Scientist: A leucine on the target sits among the hydrophobic side chains of our minibinder's third helix. It belongs to the preprotein translocase subunit SecD from Burkholderiales, of which this may be a single domain.

The target sequence is: MKAEAVLPDHVNRVEIDGVSIRKGTVAAFLASARVWTDAQAAAHAREEAERDLLDTLPSLRVLGLFDVLEIRDARLRAFVDAH

The starting binder is: SLWKKRLKRVKEDVDGITYEEFVEELGSAMIEALEYYIKKFKENPNDKELRKEVEEVGGFVRLVYFLMDDPGSETLKELKRVLRELFRELKKHS

Backbone model:
């Protein structure tokens, strides 16, 4: 496999096991997690963050991100583990 | 797999870290892991179990690198360079 086999810069998604993963999925997860865990955020913002978190989980699981990353916030960890 | 343990990081608080800080932390850990495996593979290029580990970590890092869209990051630039070296070594001994 050549060094040029690294994904080209213009590719915006990859597919793994039938799951499409877009660039920015990790950033979306982190931004949504920040709002979801913020006690001062408006209720509608937390609800939107929850939907966005759920949208990223299949991609992050197929990628295997949580095999190398731990979630320290107990409420977020329980939520991710339950879904 | 052993490479997952080498990459595993303890994250203190998801809401306390910026995306840029996350990129730097995980990017640096991936660089270190790749450098370790490049060294080990060069020492034992015919070890089939080692080759499997190298291919697995290389594949994972390649996908995470793709997903870490931060064009200004010097860490991601270095990660790309090291990742290219790892795949070049795999090809050399294929």
């Amino acid at each position: 496999m050549k060094a040029e086999a690294v994904l080209p810069d213009h590719v915006n998604r990859v597919e793994i096991d039938g799951v499409s993963i877009r660039k920015g999925t990790v950033a979306a997860f982190l931004a949504s997690a920040r709002v979801w865990t913020d006690a001062q955020a408006a209720a509608h913002a937390r609800e939107e963050a929850e939907r966005d978190l759920l949208d990223t989980l299949p991609s992050l699981r197929v990628l295997g991100l949580f095999d190398v990353l731990e979630i320290r916030d107990a409420r977020l960890r329980a939520f991710v583990d339950a879904h | 797999s052993l490479w997952k343990k080498r990459l595993k990081r303890v994250k203190e608080d998801v809401d306390g870290i910026t995306y840029e800080e996350f990129v730097e932390e995980l990017g640096s850990a991936m660089i270190e892991a790749l450098e370790y495996y490049i060294k080990k593979f060069k020492e034992n290029p015919n070890d089939k179990e080692l080759r499997k580990e190298v291919e697995e970590v290389g594949g994972f890092v390649r996908l995470v690198y793709f997903l870490m869209d931060d064009p200004g990051s010097e860490t991601l630039k270095e990660l790309k360079r090291v990742l290219r070296e790892l795949f070049r070594e795999l090809k050399k001994h294929s």

How are the mutants compared?

Colleague: Every effect rests on a computed assessment of a predicted interface, so neither structures nor outcomes are measured. Each mutant is built on and compared with the working design, the best so far.

Scientist: What do the binder replacements K8M and R84F do?

Colleague: The mutant underperforms in silico. K8, in helix 1, forms a salt bridge with target E70 that methionine cannot make, while R84 has no regular partner. The mutant cannot be placed reliably, so the cause is uncertain.

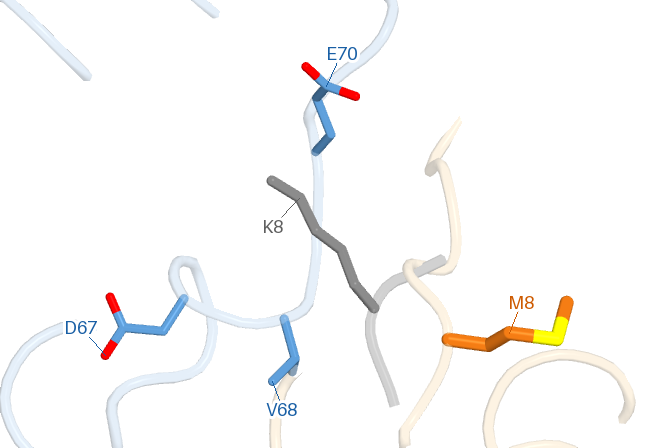
K8M near target D67, V68 and E70, with the old side chain gray, the new one orange and target residues blue. The close-ups each come from a single predicted structure, whose polar contacts are dashed; the text goes by what most predictions agree on, which may be fewer bonds.

Scientist: And D15Y, Y19W and F22W?

Colleague: Together they underperform. Originally, loop residue D15 lies against target T37, while Y19 and F22 cover target V26, A27 and L30. Larger rings may crowd that helix, but there is no dependable pose to check.

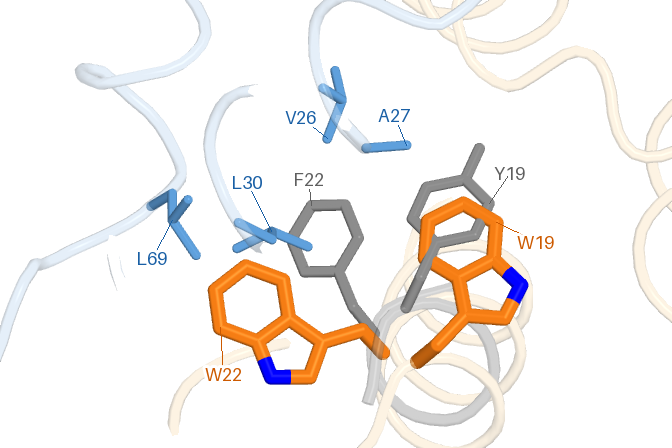
Y19W and F22W overlaid beside target V26, A27, L30 and L69.

Scientist: What about Y19F, F60Y and L67F?

Colleague: This also underperforms, with its placement unresolved. In the starting binder, F60 meets target G64 and V68, and L67 meets target I21 and L63. Helix 3 may lack room for extra bulk.

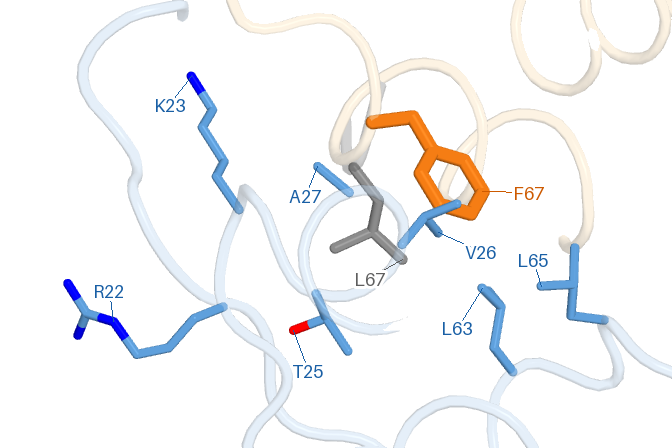
L67F overlaid beside target R22, K23, T25, V26 and L63.

Scientist: And L67A?

Colleague: It outperforms the start by a wide margin and becomes the working design. The leucine's packing disappears, and A67 instead makes backbone hydrogen bonds with target G24, T25 and V26. Binder F66 also gains target R22, and binder M68 gains target V26. The small side chain probably lets the backbone approach the beginning of the target helix, where amide groups typically need partners.

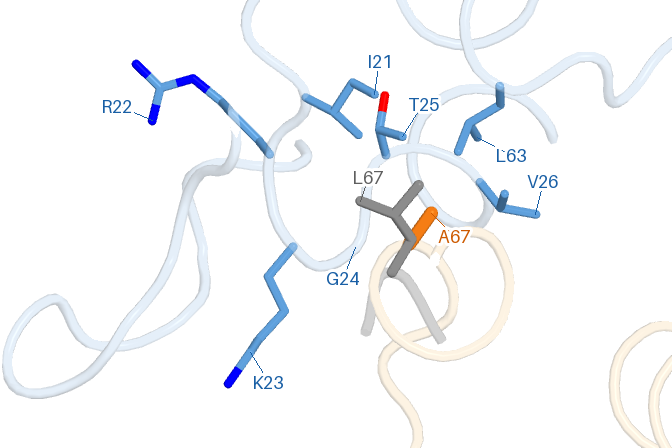
L67A with target I21, G24, T25, V26 and L63.

Scientist: How do E12I, D15Q and R62S fare?

Colleague: They outperform the working design and are carried forward. Where E12 only grazed target R72, I12 packs against target L69 and I71 and pairs its backbone with E70 and R72. D15 had been left brushing target D73, whereas Q15 hydrogen-bonds to R34 and T37. S62 touches target A3, where arginine had no stable contact. Isoleucine plausibly suits its hydrophobic patch, but the credit cannot be divided.

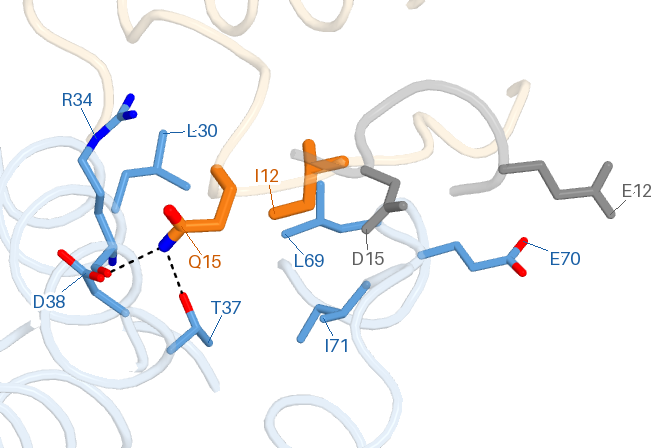
E12I and D15Q overlaid near target R34, T37, L69, E70 and I71.

Scientist: What happens with V14W and F66E?

Colleague: The mutant underperforms badly. Binder F66 nestles among target V6, V11 to V14 and I21 to K23, but glutamate merely skims K23. In the binder's loop, tryptophan gives up valine's packing against target A33, T37 and L76. Either loss could matter.

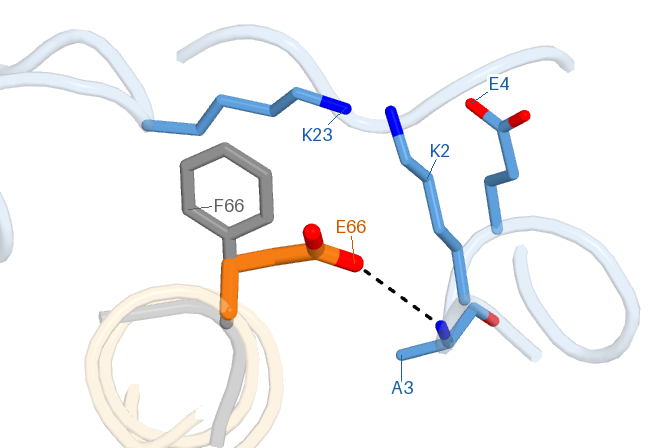
F66E overlaid near target K2, A3, E4 and K23.

Scientist: And K4E, V64Y and F87Y?

Colleague: That set underperforms by a lot. The salt bridge from binder K4 to target D67 goes. Y64 adds hydrogen bonds to the backbone of target L63 and L65, and Y87 shifts from target L7 toward A3 and A5. The binder's loop loses hydrogen bonds, suggesting that the local gains disturb the wider fit.

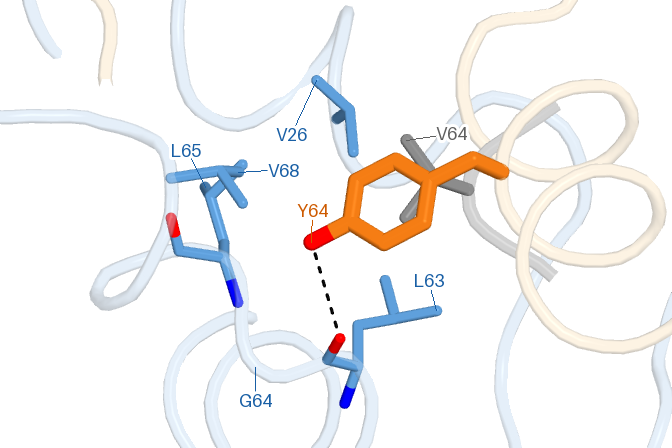
V64Y beside target L63, G64, L65 and V68.

Scientist: What of T18I, F60W and D69R?

Colleague: They underperform heavily. Position 18 stays marginal, W60 trades packing against target L63 and G64 for L65 and a hydrogen bond, and R69 bridges to target D9 but sits near the positive K23. Ring size or repulsion might be responsible.

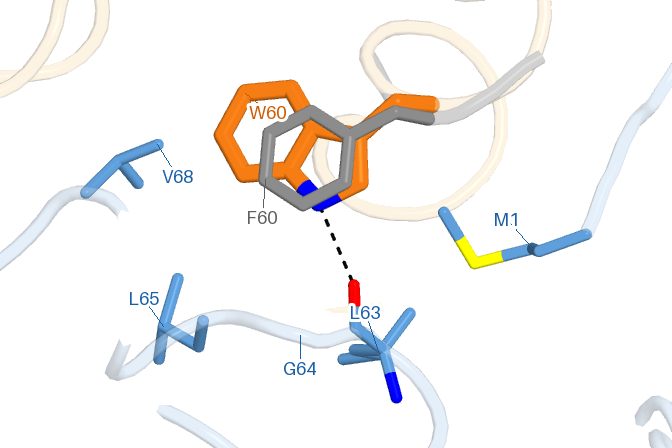
F60W beside target L63, G64, L65 and V68.

Scientist: What does Y19F do alone?

Colleague: It performs about the same, so the working design stays. Both rings cover target V26, A27 and L30, which suggests the hydroxyl contributes little.

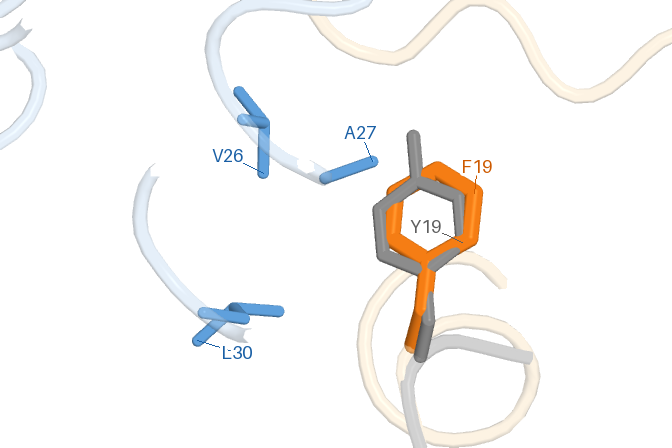
Y19F with target V26, A27 and L30.

Scientist: And E55K with L63Y?

Colleague: The result is roughly level, and neither is kept. Tyrosine retains leucine's contacts with target A3, V6, I16 and L63 and adds V14, so this spot seems to have room for a ring. K55 hardly reaches the target.

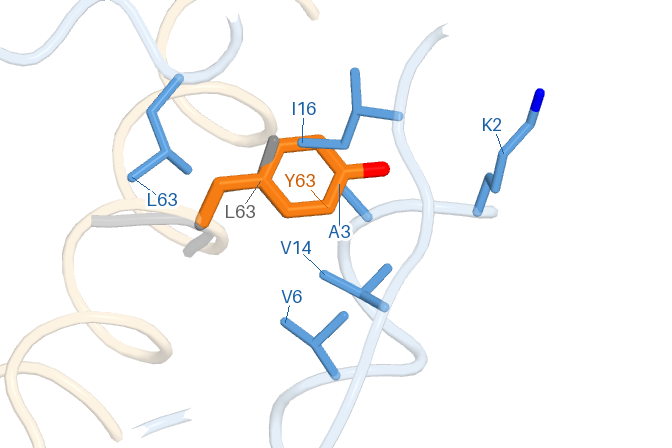
Binder L63Y among target A3, V6, V14, I16 and L63.

Scientist: How about V14Q?

Colleague: It underperforms in silico. Glutamine keeps target A33 and L76 and gains a backbone hydrogen bond to R34, but loses T37, while binder Q15 loses its own bonds to R34. A compact nonpolar residue may seat this loop better.

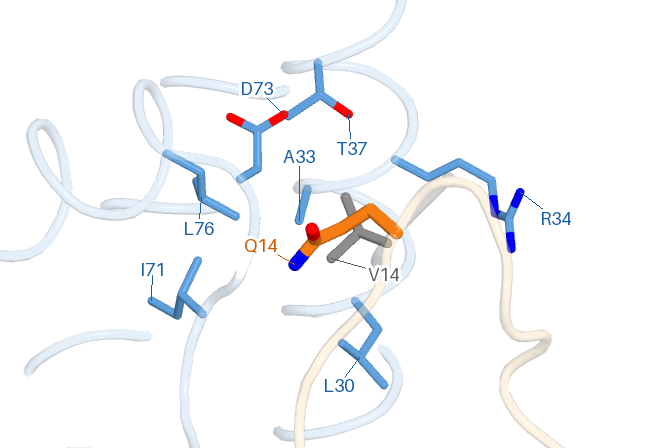
V14Q near target A33, R34, T37 and L76.

Scientist: And D13Y, R51W and F66I?

Colleague: The combination underperforms. Y13 packs against target E70 and R72, which aspartate scarcely engaged, and position 51 remains out of contact. I66 keeps only target V11 and N12, so hydrophobicity alone may not replace phenylalanine's reach.

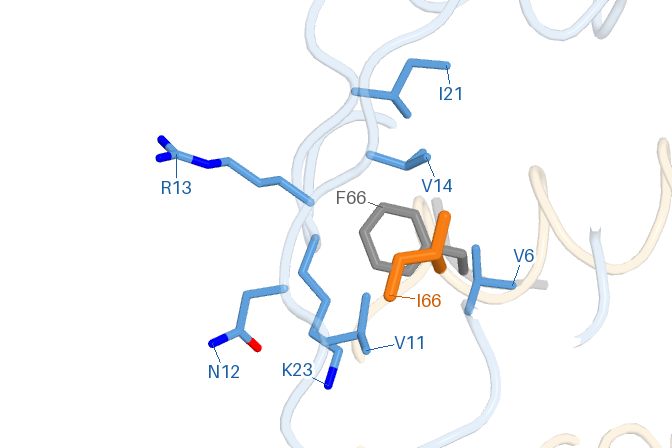
F66I with target V6, V11, N12, R13, V14 and I21.

Scientist: What comes of L26N and Y65R?

Colleague: They roughly tie with the working design and are not adopted. Position 26 remains peripheral. R65 swaps tyrosine's packing against target L7 for a hydrogen bond to its backbone and a salt bridge with target D9. Backbone bonds lost at binder V10 may offset that.

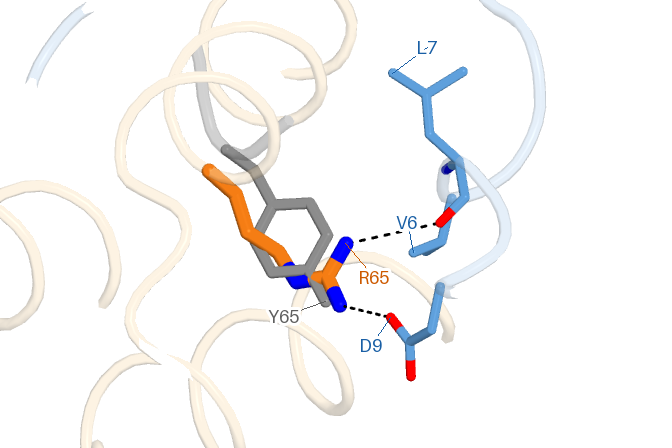
Y65R beside target V6, L7 and D9.

Scientist: And V14R, E55K and Y65F?

Colleague: This mutant underperforms. F65 still rests on target L7 and K55 has no partner, but R14 abandons valine's site at target A33, T37 and L76. A long, charged side chain there is the likeliest cause, though it is not isolated.

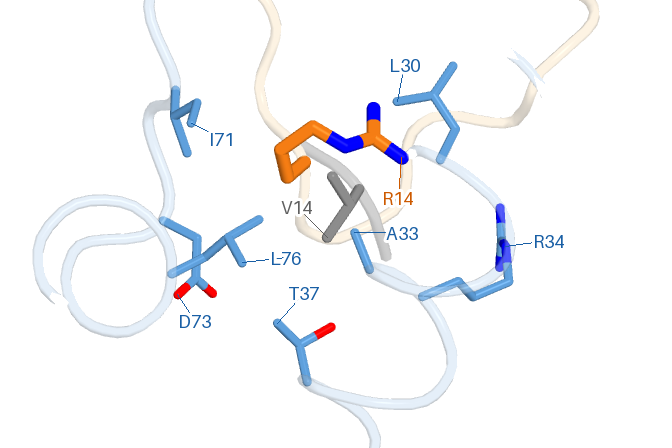
V14R near target A33, T37, D73 and L76.

Scientist: What about K11N, F60K and F66E?

Colleague: They underperform severely. N11 withdraws from target E70 and R72, K60 exchanges hydrophobic packing for a salt bridge with target D67, and E66 loses nearly everything the ring touched. Charges seem poor substitutes for these phenylalanines.

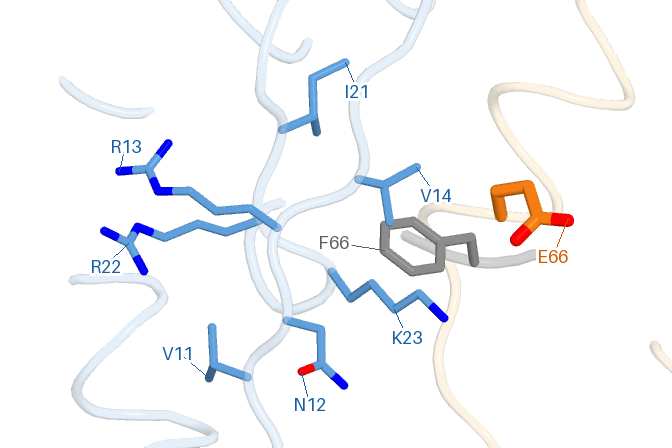
F66E with target V11 to V14 and I21 to K23.

Scientist: And M68W?

Colleague: That one replacement underperforms by a large margin. Both side chains touch target V26, so the local contact does not explain it. Binder Y19 loses V26 and binder Q15 loses a bond to target R34, hinting that the rigid ring shifts the interface.

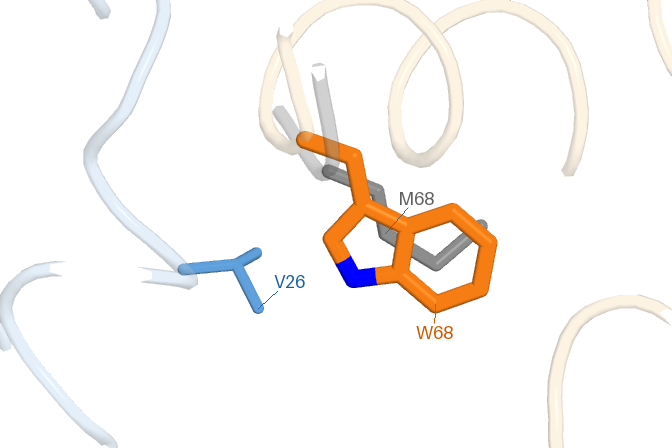
M68W beside target V26.

Scientist: How do Y19D and E24D compare?

Colleague: The pair outperforms the working design, and both are kept. D19 gives up the ring's contacts with target V26 and A27, retains L30 and forms a salt bridge with R34. Position 24 has no lasting contact before or after, so the new charge pair is the more plausible reason, although neither replacement appears alone.

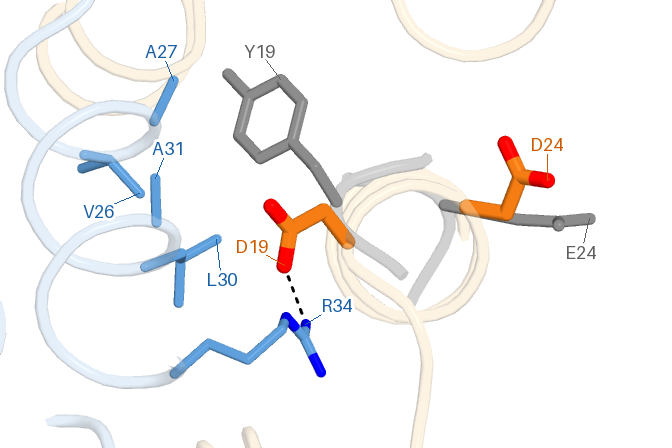
Y19D and E24D with target V26, A27, L30 and R34.

Scientist: And V14W, Y65I and F66T?

Colleague: They underperform sharply. W14 spreads further than valine, reaching target F29, L69, I71 and L76, but I65 slips off target L7 and T66 keeps only target V14. The losses on helix 3 may outweigh any gain in the loop.

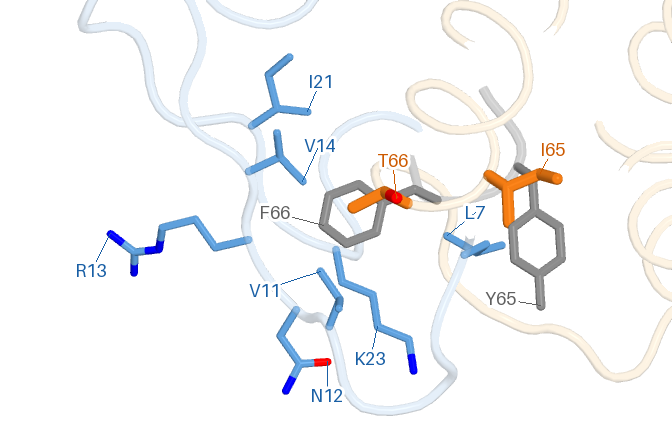
F66T and Y65I near target L7, V11, N12, V14 and I21.

Scientist: Which design comes out best overall?

Colleague: The one carrying E12I, D15Q, Y19D, E24D, R62S and L67A. It far outperforms the start in silico, and its interface is confidently predicted.

Its sequence is: SLWKKRLKRVKIDVQGITDEEFVDELGSAMIEALEYYIKKFKENPNDKELRKEVEEVGGFVSLVYFAMDDPGSETLKELKRVLRELFRELKKHS

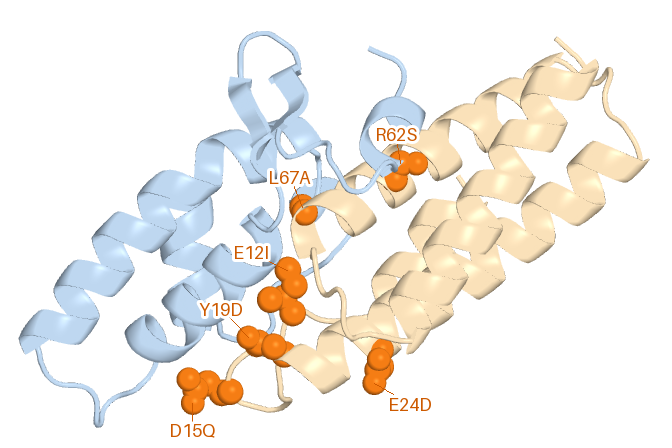
The final complex, with the target pale blue, the binder pale orange and side chains that differ from the start as orange spheres.

Scientist: So what does this target want from a binder?

Colleague: Most clearly, the predictions favor a small residue at binder position 67, with the backbone bonding to target G24 through V26. Around it, they favor phenylalanine at 66 against target V11 to V14 and I21, phenylalanine at 60 against target L63 and V68, and methionine over tryptophan at 68.

In the binder's loop, they favor isoleucine at 12 against target L69 and I71, compact valine at 14 beside target A33, and glutamine at 15 bonding to target T37. Nearby, an acid at 19 complements target R34. The preferences at 12, 15, 19, 60 and 66 rest on combined replacements and are less certain.

The predictions argue against bulk at 67 or 68, long or polar side chains at 14, and charges at 60 or 66.